The starting design is a 63-residue minibinder directed at a probable ring-hydroxylating beta subunit from Bordetella petrii.

Target sequence: MRMNEQLTLRLVVSDFLDRYVSALDQNRLESWADLFAEDALYEIVSKENCDAGLPIPLVRCKGARMVRDRVLSLRHANIYEMPVYRHLLSGLQCEVVDGTGPIDFSASFVVVNTTPVGETSIYLAGCYKARLSRVDDDLRIERMTAIYDTAKVPTLLAFPV

Starting binder sequence: MSEYLVFIVIQYLYDLIKELKYEDDEEKKKVKKKIIEIFEKYKPYFSEEQREEMERKIKEAIQ

Backbone model:
């Protein structure tokens, strides 16, 4: 693959991931859910469980219908005093599988939260590992795994990462 | 076993039970087997209340 094709790939994936985290940060969860392919797999897994050979996901949605159901459940939960979340991204790495296949990417994330009383702290840190399929002229998530670095169960885990 | 692992296993079981709503009959059988496998493996670590609630949920989901 030529250098300009590599740079274009990086820009396309970076734009997609920016849309992903922007939708989360702006509480546009329905738009976030629309990024998933119909047969997608979305998981949140602790690094500790993965390292122990125990990759039991804390959150698992198999299929876009289940992703959308989780968004709907969150909307009906009446969660009071939601913090402001801010995703910070770094270290994007991406490649096209077998030159013409789906796109694999990984990136580091930090989620900062600010409470209603103005306290700002680190909520989560970790990495995304994902695969994107190409649908017409657009991208869809085939698989998204958010691996968070702490052993603790985060507060308000119902909100997507 | 940490308190976090038991909580995570319970959430995983709930997510697996939800998968049944969206799967065809053949895939449902695989998911049902997984639910039973995970529950039986980890139920010694559940509290009595957690175990009773999960048994009820599984029974309803599997019929």
């Amino acid at each position: 693959m030529r250098m300009n094709e590599q740079l274009t790939l990086r820009l396309v994936v970076s734009d997609f991931l920016d849309r992903y985290v922007s939708a989360l940060d702006q509480n546009r969860l329905e738009s976030w859910a629309d990024l998933f392919a119909e047969d997608a797999l979305y998981e949140i897994v602790s690094k500790e469980n993965c390292d122990a050979g125990l990759p039991i996901p804390l959150v698992r949605c198999k299929g876009a219908r289940m992703v959308r159901d989780r968004v709907l459940s969150l909307r009906h939960a009446n969660i009071y005093e939601m913090p402001v979340y801010r995703h910070l991204l770094s270290g994007l790495q991406c490649e096209v599988v077998d030159g013409t296949g789906p796109i694999d990417f990984s990136a580091s994330f930090v989620v900062v939260n600010t409470t209603p009383v103005g306290e700002t702290s680190i909520y989560l840190a970790g990495c995304y590992k994902a695969r994107l399929s190409r649908v017409d002229d657009d991208l869809r998530i085939e698989r998204m795994t958010a691996i968070y670095d702490t052993a603790k169960v985060p507060t308000l885990l119902a909100f997507p990462v | 076993m940490s308190e976090y692992l038991v909580f995570i296993v319970i959430q995983y079981l709930y997510d697996l039970i939800k998968e049944l709503k969206y799967e065809d009959d053949e895939e449902k059988k695989k998911v049902k087997k997984k639910i039973i496998e995970i529950f039986e493996k980890y139920k010694p670590y559940f509290s009595e209340e957690q175990r009773e609630e999960m048994e009820r949920k599984i029974k309803e989901a599997i019929q």

Nothing here is measured in a laboratory: all structures and outcomes are computed.

The binder lays its first helix across the target. At one end, its Y4, F7, I8 and Y12 meet a largely nonpolar patch that includes target I56, P57, L58 and V153. Farther along, binder D15, E19, E23 and E27 form salt bridges with target R70, R60 and K62, while binder Y22 rests on a target helix. Each candidate mutates the parent sequence, the best design so far, and is compared with it.

## Candidate 1: Y42→I

Binder Y42, in the second helix, rests against I56 in a target loop. Y42→I is computed to give much weaker binding. The model finds no reliable placement for the binder, which suggests that a branched aliphatic group cannot replace the ring.

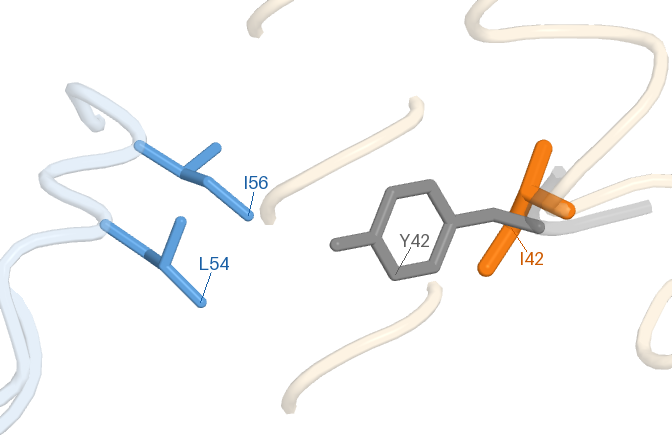
Y42→I near target L54 and I56, with the old side chain gray, the new one orange and target residues blue. Throughout, dashed lines are the polar contacts of just the one model drawn; only those that persist from model to model count as bonds in the text.

## Candidate 2: Y42→A

The same tyrosine beside target I56 is trimmed to a methyl group. With Y42→A, the binder is predicted to bind far less readily. Its position is again uncertain. Both replacements may lack the reach to cover I56, or may disturb the binder's own packing.

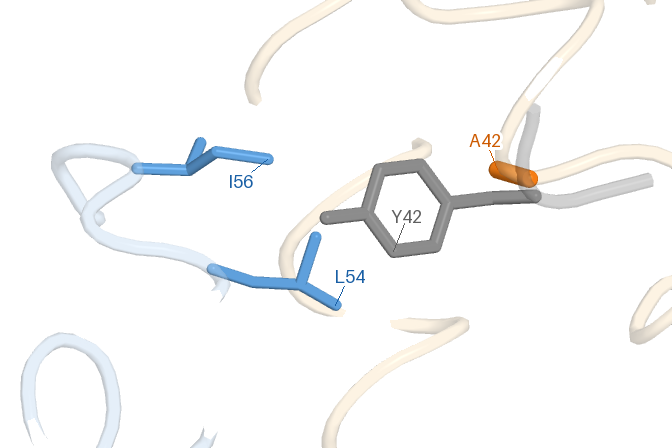
Y42→A beside target L54 and I56.

## Candidate 3: Y22→S

Binder Y22, late in the first helix, lies against target R65 and M66. Y22→S greatly weakens predicted binding. No dependable complex emerges. Serine keeps a hydroxyl but probably offers too little surface to these long side chains.

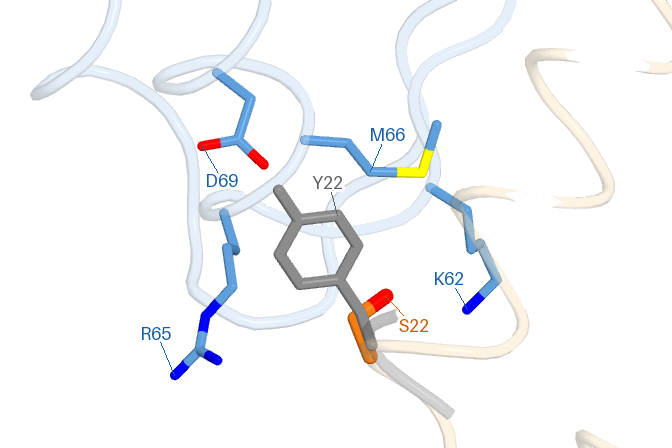
Y22→S with target K62, R65, M66 and D69.

## Candidate 4: I8→R

Binder I8, in the first helix, nestles among target I56, L58 and V153. I8→R renders the binder much less potent at binding in the model. The docking becomes uncertain, plausibly because burying a charge among three hydrophobic residues is costly.

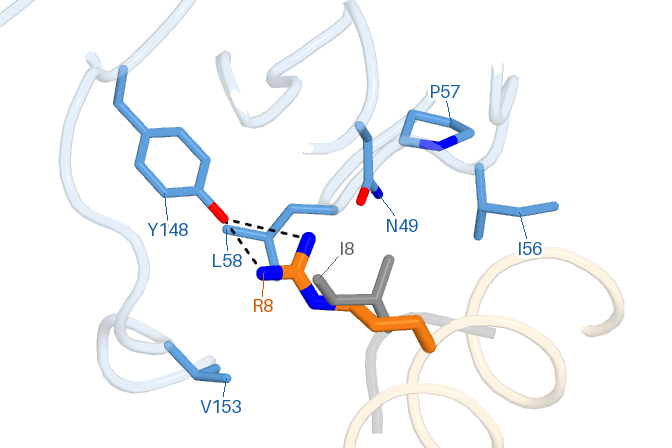
I8→R amid target residues including I56, L58 and V153.

## Candidate 5: E19→R

Binder E19, in the first helix, touches target R60, K62 and M66 and forms a salt bridge with R60. The model suggests that E19→R severely hinders recognition. It yields no trustworthy arrangement. Reversing the charge presumably turns attraction to R60 and K62 into repulsion.

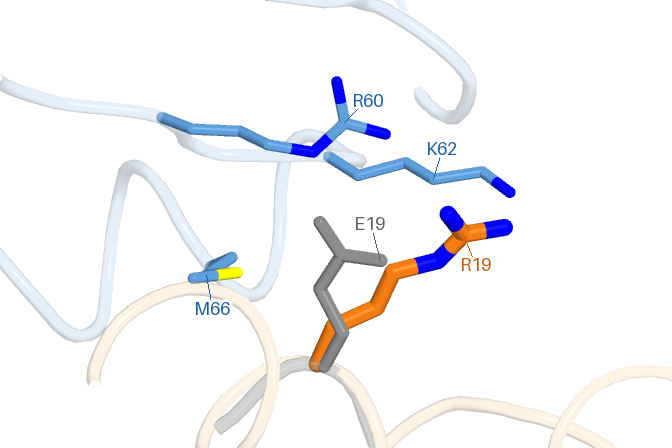
E19→R overlaid on the parent's pose, with target R60, K62 and M66.

## Candidate 6: E23→Y

Binder E23, in the loop after the first helix, pairs with the charge of target K62. Against the parent sequence, E23→Y likely loses on binding by a wide margin. The binder has no well-defined placement, and the missing carboxylate is a plausible cause.

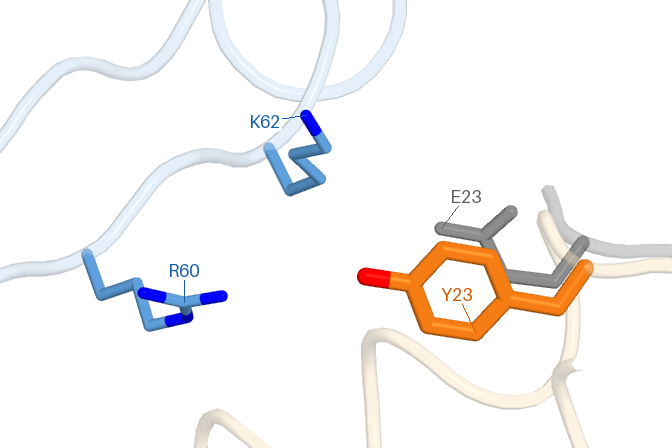
E23→Y near target R60 and K62.

## Candidate 7: Y12→Q

Binder Y12, midway along the first helix, presses on target I56, P57 and R60. For Y12→Q, the computed binding is much weaker. The model cannot settle on a complex. A flexible amide probably substitutes poorly for a flat ring against proline and isoleucine.

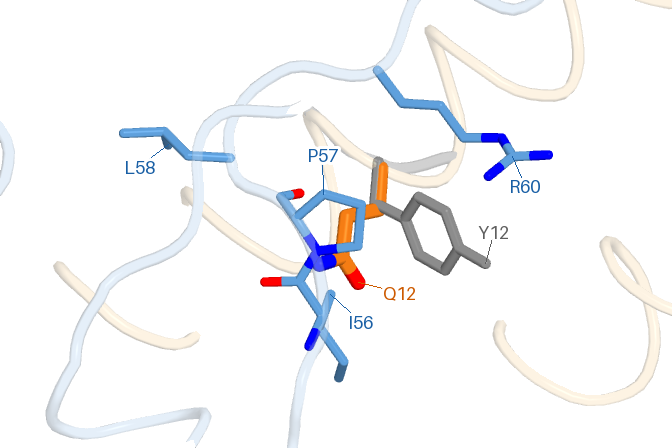
Y12→Q overlaid on the parent's pose, with target I56, P57, L58 and R60.

## Candidate 8: Q11→R

Binder Q11, in the first helix, only grazes target L58. With Q11→R, the binder is expected to bind less readily. The arginine gains a hydrogen bond to the L58 backbone but brings positive charge close to target R70. That repulsion may outweigh the new bond.

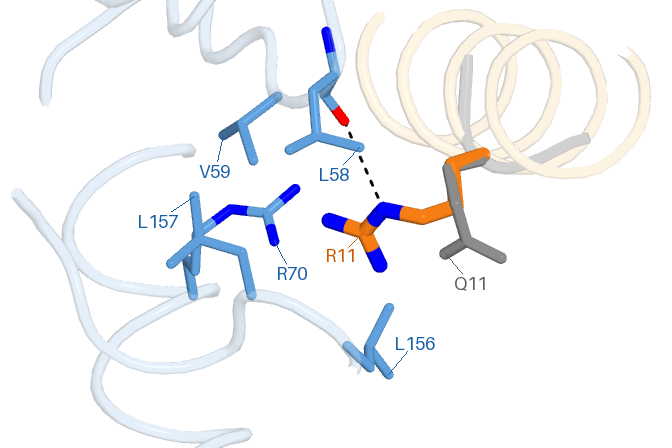
Q11→R with nearby target residues including L58, V59 and R70.

## Candidate 9: E19→T

Threonine replaces the binder glutamate that contacts target R60, K62 and M66. E19→T sharply weakens predicted binding, leaving no convincing complex. Since threonine is neutral, repulsion is apparently unnecessary for the loss: removing the long acidic side chain may suffice.

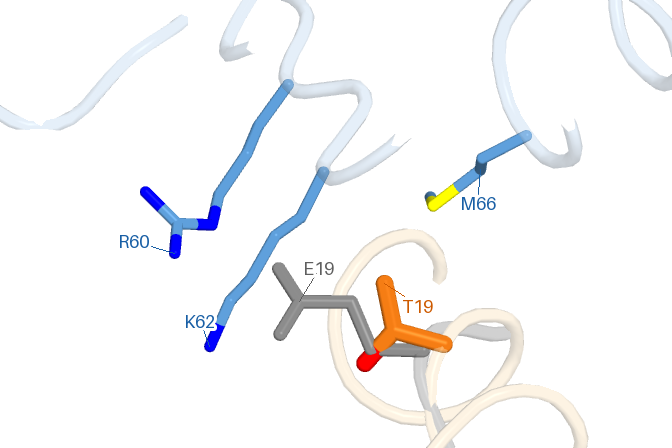
E19→T overlaid on the parent's pose, with target R60, K62 and M66.

## Candidate 10: E23→L

Leucine replaces binder E23, a salt-bridge partner of target K62. E23→L makes the modelled binder far less potent at binding, and its placement is unresolved. Leucine and tyrosine differ in shape but both lack charge, pointing to the ion pair as the important feature.

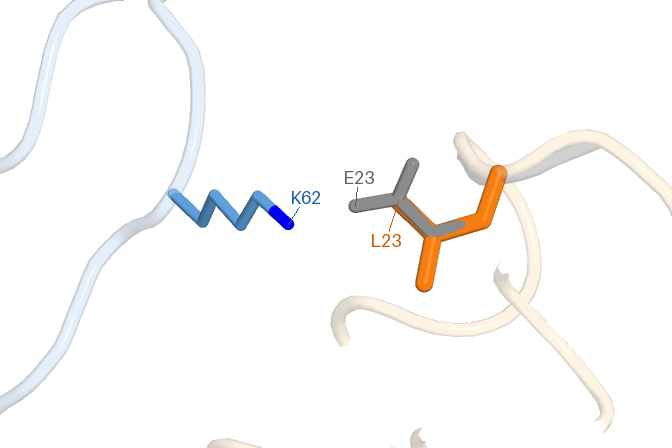
E23→L overlaid on the parent's pose, with target K62.

## Candidate 11: Y4→D

Binder Y4, near the start of the first helix, leans on K152 and V153 in a target loop. The model suggests that Y4→D enhances recognition, and this candidate becomes the parent sequence.

The aspartate touches V153 alone, so added contact does not explain the gain. Negative charge may suit the neighborhood of K152, although no salt bridge appears. Acidic residues also tend to stabilize the first turn of a helix.

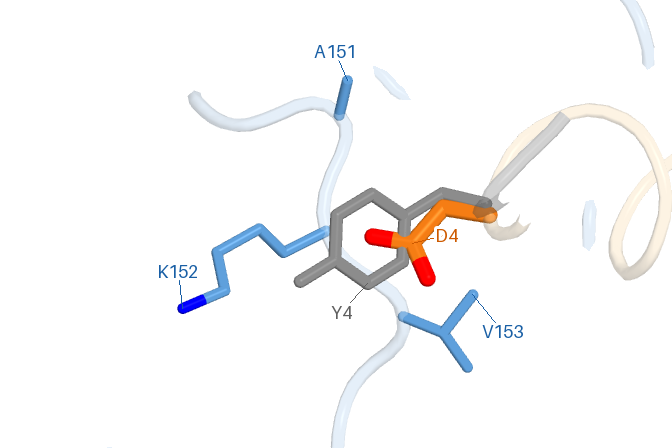
Y4→D beside target A151, K152 and V153.

## Candidate 12: K18→H

Binder K18, in the first helix, lies near the like charge of target R70 in the starting design and just brushes target M66 in the current parent. Against that parent, K18→H likely wins on binding, and it is carried forward with Y4→D.

The histidine packs against target M66 and D69 and forms a hydrogen bond with D69. Binder Y22 also gains contact with D69 and a backbone hydrogen bond with target R65. A compact, mostly neutral ring seems to let the two helices fit together more closely.

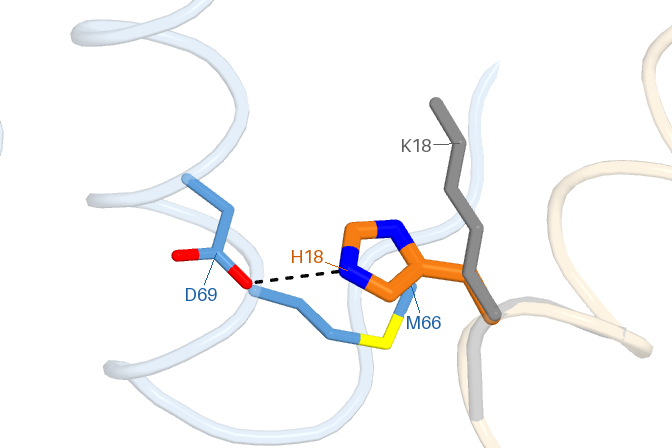
K18→H with target M66 and D69.

## Candidate 13: Y22→N

Binder Y22 now covers target R65, M66 and D69, with hydrogen bonds to R65 and D69. Much weaker binding is computed for Y22→N.

Asparagine retains only contact with R65. Elsewhere, binder L5 meets target L54, while binder E19 gains a salt bridge with target K62 but stops packing on R60. As with serine, a small polar group seems unable to span the surface that tyrosine covers.

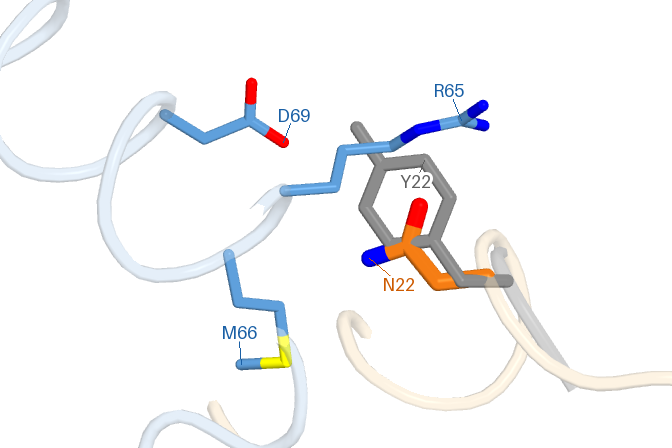
Y22→N with target R65, M66 and D69.

## Candidate 14: E3→A

Binder E3, at the start of the first helix, has no lasting contact with the target. With E3→A, the binder is predicted to bind about as before, and the parent is retained. Alanine makes no steady contact either, consistent with a position outside the interface.

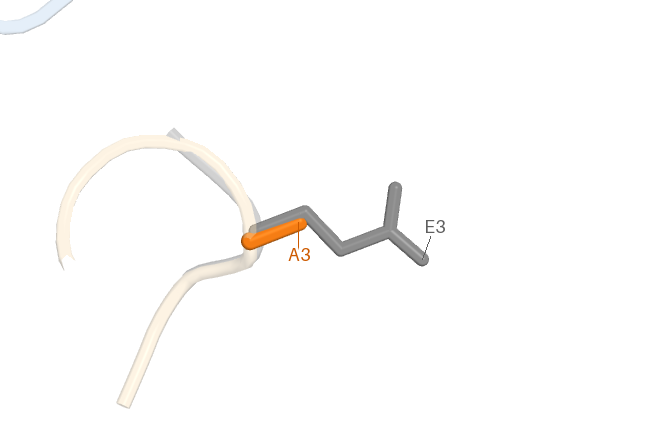
E3→A, with no target residue close enough to be drawn.

## Candidate 15: E19→Y

Tyrosine takes the place of binder E19 against target R60, K62 and M66. E19→Y greatly weakens predicted binding, and no reliable docking results. Aromatic bulk apparently cannot make up for the lost salt bridge with R60.

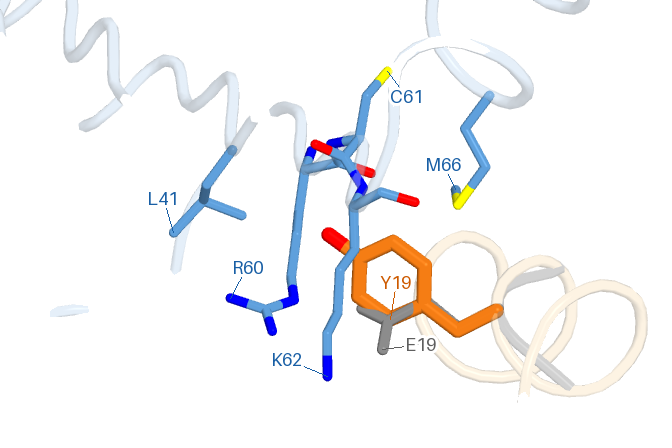
E19→Y overlaid on the parent's pose, with target residues including R60, K62 and M66.

## Candidate 16: Y12→V

Valine replaces the binder ring lying across target I56, P57 and R60. Y12→V is expected to leave the binder far less potent at binding. The complex is poorly defined. Taken with glutamine, this suggests that the site needs the ring's breadth, which a small hydrophobic group cannot supply.

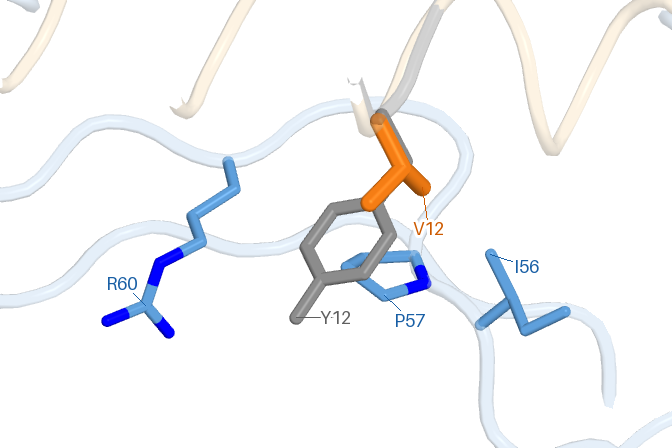
Y12→V overlaid on the parent's pose, with target I56, P57 and R60.

## Candidate 17: D4→I

Binder D4 sits against target V153. The model suggests that D4→I hinders recognition. Isoleucine only skims target A151, K152 and V153, and binder I8 loses its contact with V153. Aspartate thus fares better than both larger, uncharged residues tried here, perhaps through size, charge or both.

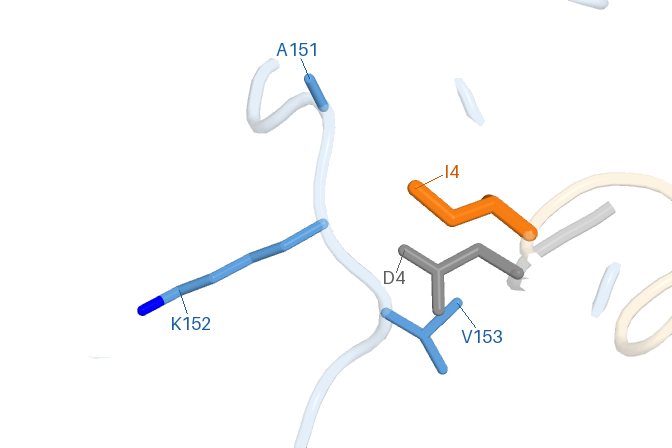
D4→I beside target A151, K152 and V153.

## Candidate 18: E19→T

Threonine is tried at position 19 again, now alongside binder D4 and H18, where the glutamate still pairs with target R60 and touches K62 and M66. Against this parent, E19→T likely loses heavily on binding. Again no credible complex forms, so the two retained mutations do not appear to compensate for the missing glutamate.

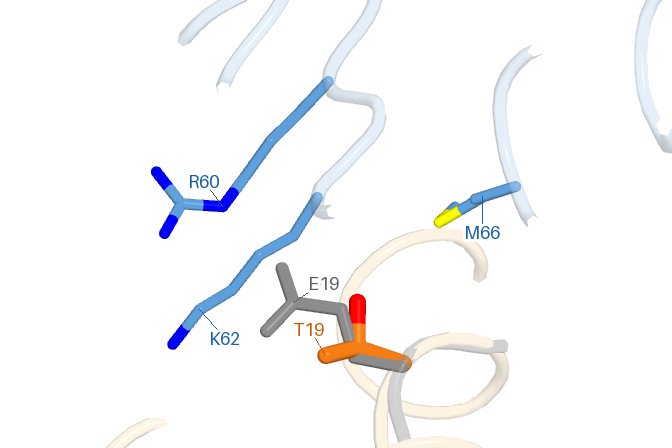
E19→T near target R60, K62 and M66.

## What the predictions favor

The best design overall is candidate 12, carrying Y4→D + K18→H. Its modelled interface is confident, and its predicted binding is far better than that of the starting design.

Final binder sequence: MSEDLVFIVIQYLYDLIHELKYEDDEEKKKVKKKIIEIFEKYKPYFSEEQREEMERKIKEAIQ

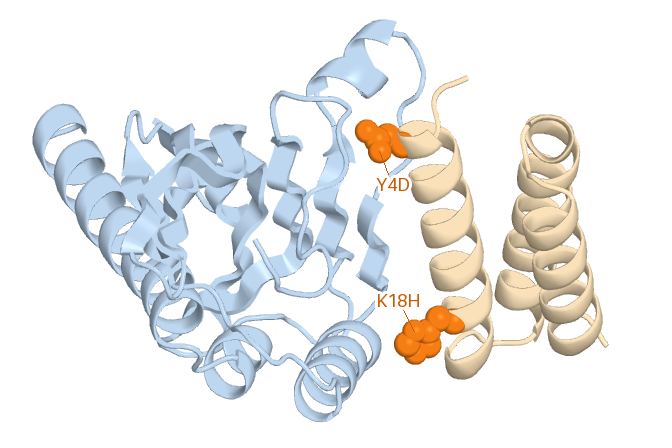
The final complex, with the target pale blue, the binder pale orange and side chains that differ from the start as orange spheres.

On the target's nonpolar patch, the predictions favor a hydrophobic residue at binder position 8 and tyrosines at 12 and 42, all touching target I56. On its basic surface, they favor glutamates at binder positions 19 and 23, paired with target R60 and K62. Binder F7 and the salt bridges of D15 and E27 also belong to the interface, but their importance is untested.

Against the target helix bearing R65, M66 and D69, the preferred binder residues are histidine at 18 and tyrosine at 22, rings that both pack and form hydrogen bonds. Binder position 4 favors a small acidic residue, while position 3 tolerates alanine.

The changes to avoid are shrinking the tyrosines at 12, 22 and 42, putting a charge at 8, removing the acids at 19 and 23, and bringing positive charge close to target R70.